# Fitting a minibinder to a thiamine pyrophosphate enzyme domain

How does a small protein grip a surface where nonpolar side chains lie among acids, amides and exposed backbone? Covering nonpolar groups is generally favorable, but any polar group that loses its water needs a new partner. That was the problem at a largely helical site on our target, a bacterial thiamine pyrophosphate enzyme N-terminal TPP-binding domain-containing protein.

The target sequence: MEIARSTEAVGEDAGSPWAPIIFEALKDADVKQVTYVPDAGHTRLIGMCSDAPEMDAMVLTTEEEGIAVAAGAWLGGQRSAMLMQSSGVGNCVNMLSLLASCRMPFLTIVTMRGEYQEFNPWQVPMGQATQQALELMNVIVTRIDRLEDLDSLVRSAAAMAFDGDQAVAVLLSQRLLGAKKWVK

The starting minibinder, 65 residues long: GVRIVELKTVENFDLDKYDGPEIVFESDNRKVWKFKIKEDGKNYLYVVLRDYIEDKYYVVKYEIS

The predicted pose of the binder on its target:
């Protein structure tokens, strides 16, 4: 018996207004490789990258693999971006030291958890520590709280990463992730 | 350009099996090699990262077009 289940429409970001803005910024920055961990809150953006003929979207088993892909893209003359959730920063802190040591371009788009509406004690310390952990490893952090700031700030982050040879993280706050665009 | 055709995380990777790995980065905690191989008329780039802290290899294989 074949059980069909649509998981492409699952997730609160399926109609998210922020995903197309980031997709166009990545496309305009000539990002060719996009890596992601499943269930990190990037469903619509992943779909757009997967559908784009000029991009390779690749699923990761662990966030450290995304840093290895970024190194390979850089050595191969291409640009990459990594999509993860704030908890994924903890899974790759060890590997972030490579970025500073190599002075390699790195761009990651991070959906934040554990900020305002998280009352689980384990989630609160991780959310508060995410920016600090990135900055400790010399990653430039650009936090975006408002939809109207997203386009200019994500394009600035991509320029810092790829024109400036910097490691840059874009943090999409929970406030931004919950934003809706009323079209009616 | 290059296109990812394989990505794996392994506990061992035998670099001595390949001719000409080039060290492109080395520190106390990490080592990165690259090398090219030709298989069935296609050119591939391997990028191999050793993480001494987690004792793992991250292997990325690219097809070069």
């Amino acid at each position: 018996m074949e059980i069909a289940r649509s998981t492409e429409a699952v997730g609160e970001d399926a109609g998210s207004p922020w995903a197309p803005i980031i997709f166009e910024a990545l496309k305009d920055a000539d990002v060719k490789q996009v890596t992601y961990v499943p269930d990190a809150g990037h469903t619509r953006l992943i779909g757009m990258c997967s559908d784009a003929p000029e991009m390779d979207a690749m699923v990761l088993t662990t966030e450290e693999e995304g840093i290895a892909v970024a190194a390979g893209a850089w050595l191969g003359g291409q640009r990459s971006a990594m999509l993860m959730q704030s908890s994924g920063v903890g899974n790759c802190v060890n590997m972030l030291s490579l970025l500073a040591s190599c002075r390699m371009p790195f761009l990651t788009i991070v959906t934040m958890r554990g900020e305002y509406q998280e009352f689980n004690p384990w989630q609160v310390p991780m959310g508060q520590a995410t920016q600090q952990a990135l900055e400790l490893m010399n990653v430039i952090v650009t936090r975006i709280d408002r939809l109207e700031d997203l386009d200019s700030l994500v394009r600035s982050a991509a320029a810092m990463a790829f024109d400036g040879d910097q490691a840059v993280a874009v943090l999409l706050s929970q406030r931004l992730l919950g934003a809706k665009k009323w079209v009616k | 350009g290059v296109r990812i055709v394989e990505l794996k995380t392994v506990e061992n990777f035998d670099l001595d099996k390949y001719d000409g790995p080039e060290i492109v980065f080395e520190s106390d905690n990490r080592k990165v090699w690259k090398f090219k191989i030709k298989e069935d008329g296609k050119n591939y780039l391997y990028v191999v990262l050793r993480d001494y802290i987690e004792d793992k290899y991250y292997v990325v294989k690219y097809e070069i077009s």

Every structure and binding outcome here was computed, and none was measured. Each variant was built on the best design up to that point, the baseline, and compared with it.

## The binder's sheet and its first strand

The first variant combined R30P in strand 3 with Y62F in strand 5, and the predicted effect was negative. Neither it nor the starting design could be placed reliably on the target, so contacts offered no explanation. Proline often disrupts strands, but the two mutations could not be judged separately. Both were dropped.

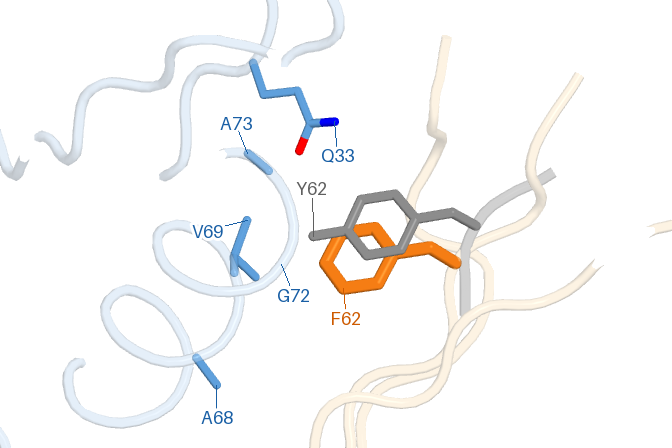
Y62F, with the old side chain in gray, the new one in orange, and target Q33, A68, V69, G72 and A73 in blue. These views use one predicted model apiece and draw its polar contacts as dashes; the text goes by what most predictions agree on, which may be fewer bonds.

V2L, in strand 1, brought a predicted gain and became the baseline. The binder now had a credible placement, with its L2 resting against G76 and Q78 of the target, where a helix gave way to a loop. Leucine's extra reach may have helped, although there was no dependable valine pose to compare.

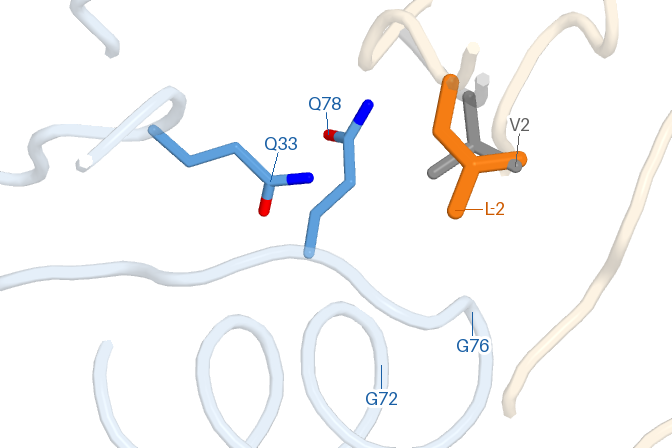
V2L beside target Q33, G72, G76 and Q78.

At the same position, L2I was expected to reduce affinity. Isoleucine still touched target G76 and Q78 and added a backbone hydrogen bond to Q78. Elsewhere, binder L49 lost contact with target L98, and binder D51 moved away from target E64. Branching nearer the backbone perhaps shifted how the sheet sat. Leucine stayed.

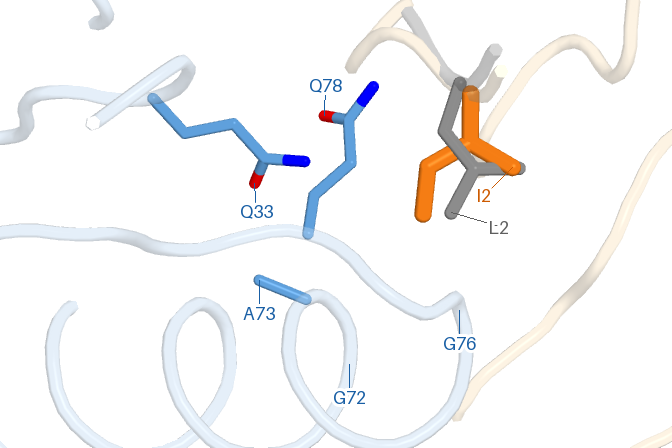
L2I with target Q33, G72, A73, G76 and Q78.

## The middle strands against the target's helices

For R30L, in strand 3, the predicted effect was positive. Arginine had lain against target N94 and M95, hydrogen bonding to S97 and to both the side chain and backbone of N94. Leucine gave up those bonds, kept the packing and reached target L98. Meanwhile, binder L49 lost its contact with L98, and binder Y58 lost a hydrogen bond to target E64 and packing against E65.

Why might that trade have paid? A methionine and leucine patch plausibly suited a hydrocarbon better than a charged group that is costly to remove from water. R30L was carried forward.

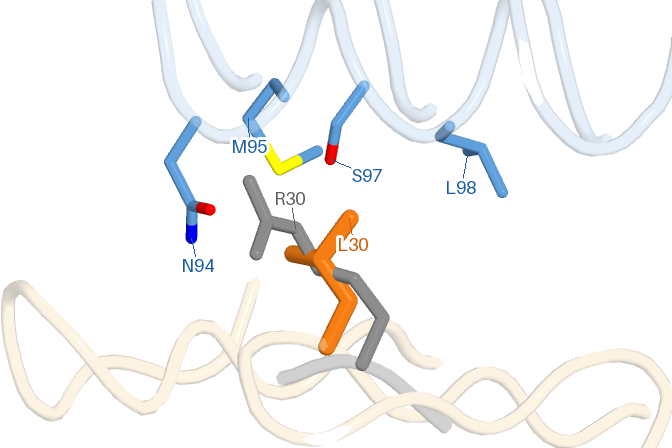
R30L facing target N94, M95, S97 and L98.

In strand 4, L49Q produced a predicted loss. Like leucine, glutamine contacted target A68 and M95, and it also hydrogen bonded to the A68 backbone. That bond probably failed to repay the cost of placing an amide between nonpolar side chains. The baseline kept L49.

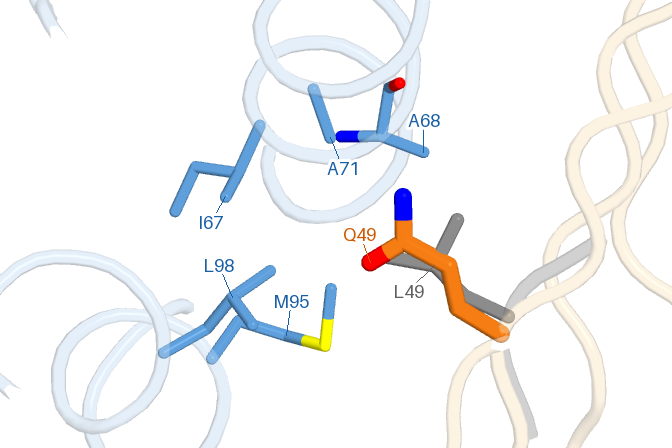
L49Q among target I67, A68, A71, M95 and L98.

V47H, on the same strand, was expected to reduce affinity sharply. Valine had sat against target G72 and L75. Histidine kept G72 and hydrogen bonded to its backbone, but let go of L75.

The change spread: binder L2, V24 and F25 lost their contacts with target G76, L75 and S101, respectively. New contacts from binder V32 to target L75, and from binder K56 and Y58 to target E64, did not compensate. Glycine lets a partner approach a helix closely, and a larger, polar ring likely spoiled that fit. Valine remained.

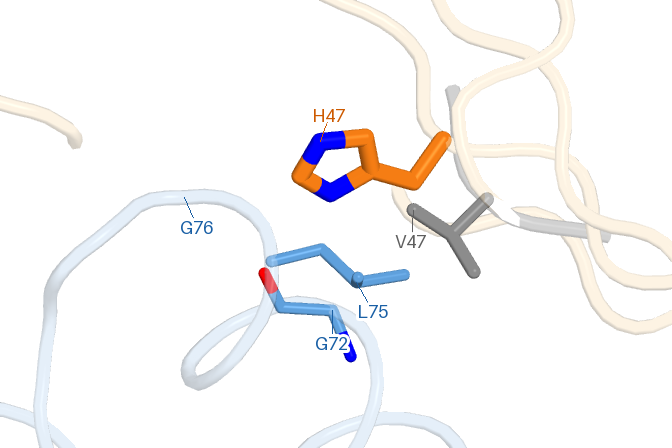
V47H opposite target G72, L75 and G76.

## Polar contacts around the sheet

With Y62R, in strand 5, the predicted effect was negative. Tyrosine had covered target G72 and hydrogen bonded to the backbone of V69 and A73. Arginine retained the G72 and V69 contacts but exchanged the A73 bond for one to target Q33. Binder L2 also gained a backbone hydrogen bond to Q33, and binder Y58 met target E65. A flat ring may simply have covered the helix better than a flexible, charged chain. The mutation was discarded.

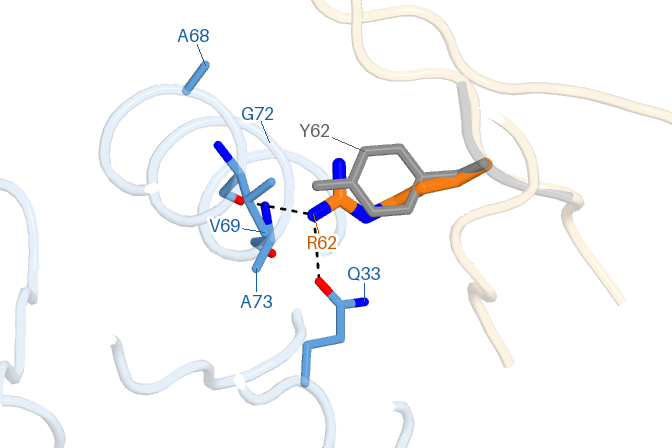
Y62R near target Q33, A68, V69, G72 and A73.

D51S, in strand 4, left predicted affinity essentially unchanged. Aspartate had hydrogen bonded to target N94 while sitting near the like charge of target E64. Serine made no lasting contact with the target. Removing a repulsion and a hydrogen bond together may have canceled out, and the baseline retained D51.

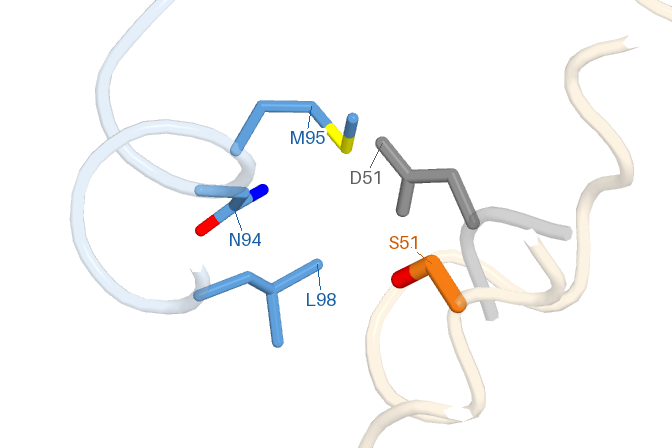
D51S alongside target N94, M95 and L98.

E54K, a charge reversal in a binder loop, was expected to enhance affinity. Glutamate had only grazed target E64. Lysine lay against that acid, formed a salt bridge with it and hydrogen bonded to the backbone of target N91. Binder K34 also picked up a contact with target L75. The likely explanation was a complementary charge on a side chain long enough to reach both partners. K54 joined the baseline.

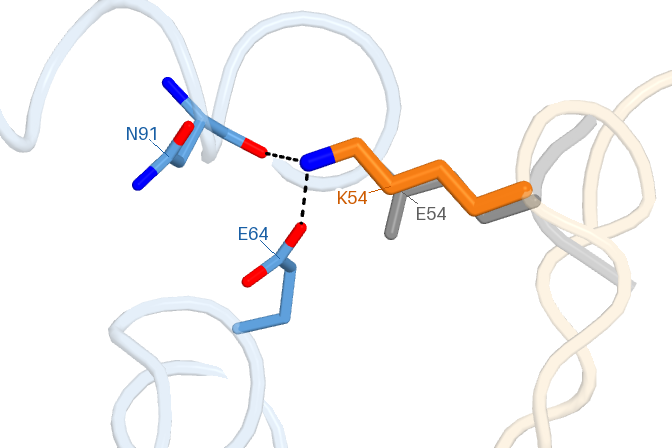
E54K with target E64 and N91.

## Strands 4 and 5 around target M95

L49Y gave a predicted loss. Leucine had contacted target A68 and M95; tyrosine added A71, L98 and a hydrogen bond to the A68 backbone. Farther away, however, binder L2 left target Q78, binder V24 left target L75, and binder I4 lost its backbone hydrogen bond to target D56. The ring seemed to make room for itself at the expense of the wider interface, so a richer local fit was a poor guide. Leucine was kept.

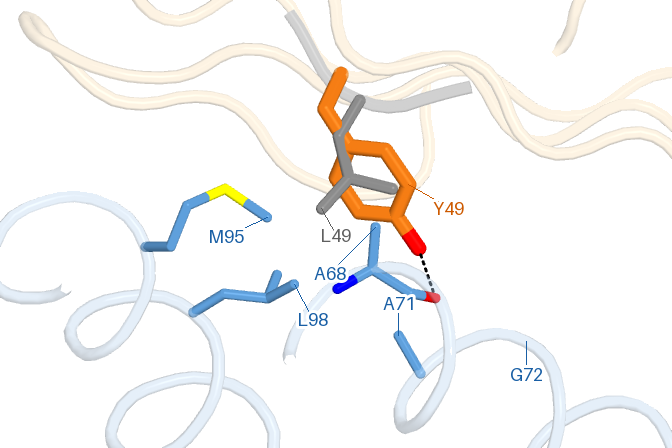
L49Y among target A68, A71, G72, M95 and L98.

The predicted effect of D51H was strongly negative. Histidine preserved aspartate's packing against target M95 and removed the repulsion with E64, but lost the hydrogen bond to N94. Binder N29 and I53 lost their hold on N94 as well. Serine had given up the same hydrogen bond without a clear penalty, so the more plausible cause was histidine's bulk unsettling the neighboring loops. D51 stayed.

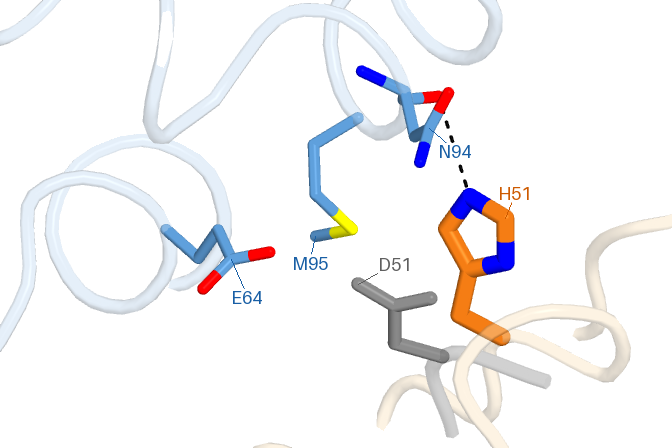
D51H beside target E64, N94 and M95.

In strand 5, Y58R led to a large predicted loss and was set aside. Tyrosine had spanned target T62, E64 and M95. Arginine held only E64, albeit with a salt bridge, and binder N29 lost its backbone hydrogen bond to target N94. Pairing with that acid apparently could not replace the fit of the tyrosine ring.

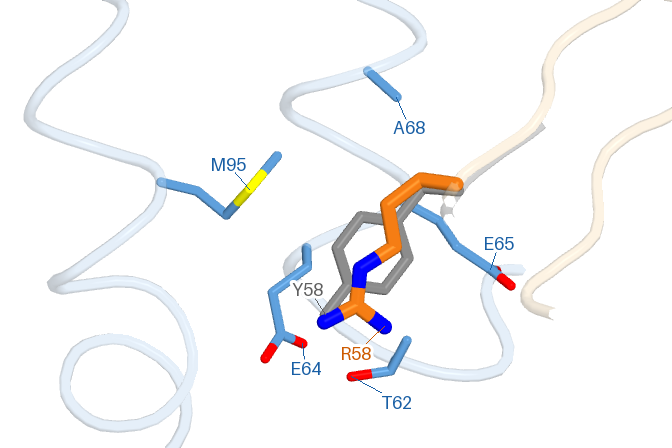
Y58R facing target T62, E64, E65, A68 and M95.

Y58W was expected to reduce affinity greatly. Tryptophan kept the packing on target E64 and M95, added E65, and replaced packing on T62 with a hydrogen bond. Yet binder T9 lost its backbone hydrogen bond to E65, binder K54 stopped packing against E64, and binder D51 moved away from that acid. Taken with arginine, this suggested that tyrosine's particular size and shape mattered, beyond aromaticity alone. The baseline kept Y58.

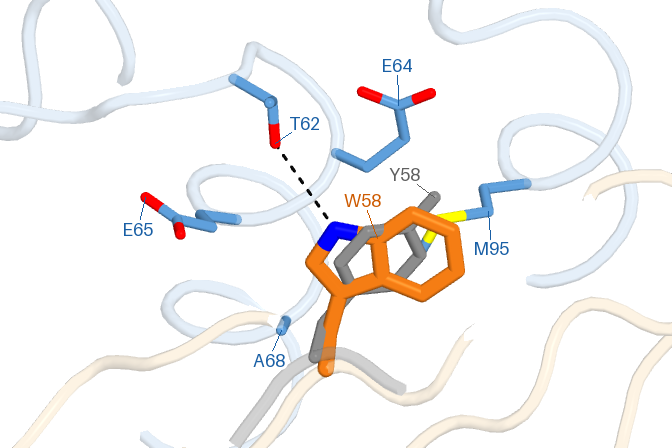
Y58W with target T62, E64, E65, A68 and M95.

## Along the target's helical face

Pairing T9I in strand 1 with Y62F in strand 5 had a neutral predicted effect. Threonine's side-chain and backbone hydrogen bonds to target E65 gave way to isoleucine packing against T61 and E65. Phenylalanine, lacking the hydroxyl, exchanged the bond to the target's V69 backbone for packing on V69 and stayed over G72. Binder Y58 gained contact with E65, while binder K54 lost packing on target E64. New packing may have balanced lost bonds, or one mutation may have masked the other. Neither was adopted.

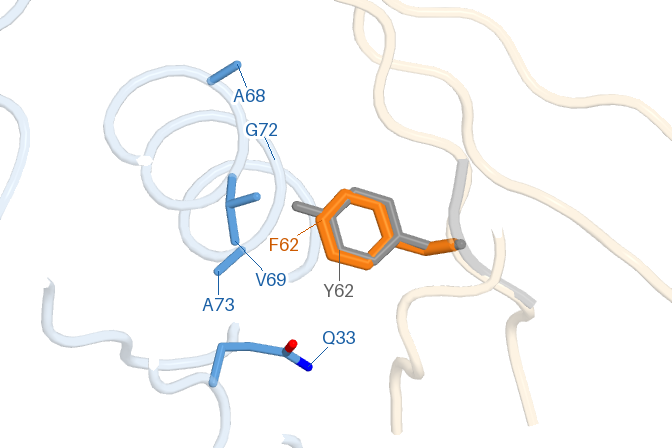
Y62F near target Q33, A68, V69, G72 and A73.

K36R in strand 3 and L45F in strand 4 together yielded a predicted gain. Neither lysine nor arginine at position 36 engaged the target consistently. Nor had leucine at 45, but phenylalanine reached target G72 and L75. Covering more of that nonpolar stretch was a plausible explanation, although no variant separated the two mutations. Both entered the baseline.

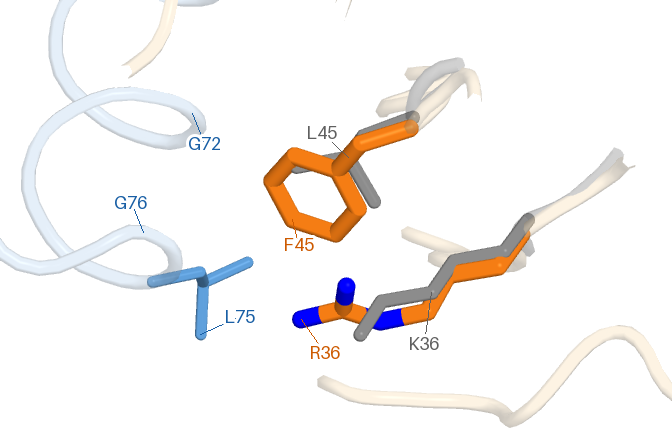
L45F and K36R, shown with target G72, L75 and G76.

L49M made no appreciable difference to predicted affinity. In this baseline, leucine touched only target A68, whereas methionine also reached I67 and M95. Binder K54 gained a hydrogen bond to target N91 and binder Y58 met target T62, but binder L30 and D51 lost packing on target L98 and M95, respectively. A flexible, nonpolar chain of similar size appeared acceptable where glutamine and tyrosine had not been. L49 remained.

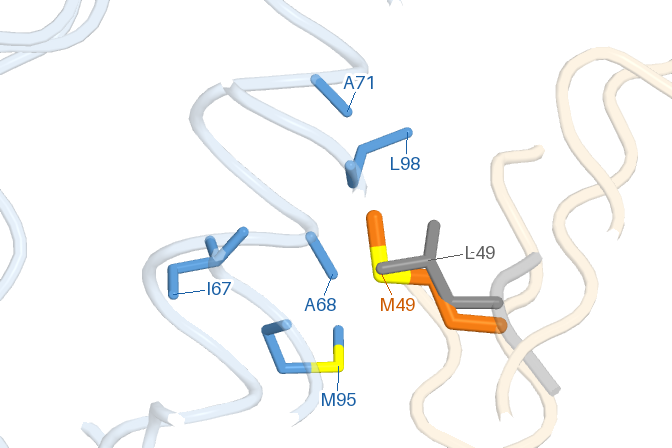
L49M among target I67, A68, A71, M95 and L98.

## The whole interface

The best design overall carried V2L, R30L, K36R, L45F and E54K. It showed a large predicted gain over the start, and its interface was modelled with confidence.

Its sequence: GLRIVELKTVENFDLDKYDGPEIVFESDNLKVWKFRIKEDGKNYFYVVLRDYIKDKYYVVKYEIS

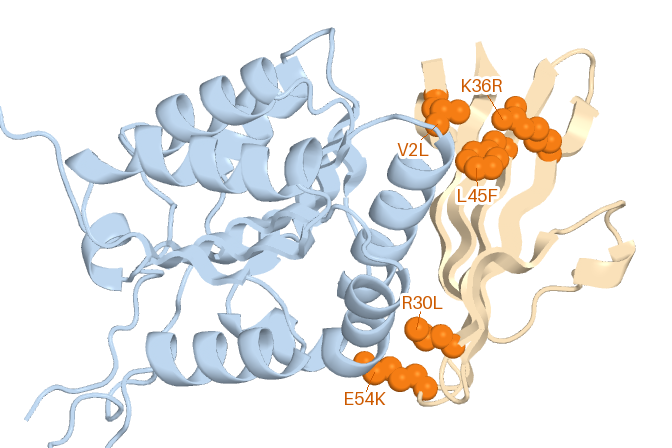
The final complex, with the target in pale blue, the binder in pale orange and side chains that differ from the start as orange spheres.

So what did this target want? The predictions favored a closely fitting, mostly nonpolar sheet laid across its helices. On the binder, that meant leucine at 2 against target G76 and Q78, leucine at 30 against target N94, M95 and L98, compact valine at 47 over target G72, and leucine or methionine at 49 over target A68. They also favored tyrosine at 58, an aromatic ring at 62 and phenylalanine at 45, the last tested only alongside R36. Binder I4, L7, V24, F25, V32 and V60 supplied further packing but were never varied.

Positive charge was favored at loop position 54, within reach of target E64 and N91, while position 51 accepted a small polar side chain. The predictions argued against arginine at 30, 58 or 62, histidine at 47 or 51, glutamine or tyrosine at 49, and tryptophan at 58. Most of those residues made a hydrogen bond or salt bridge of their own, yet the predictions favored side chains that suited the fit of the whole sheet.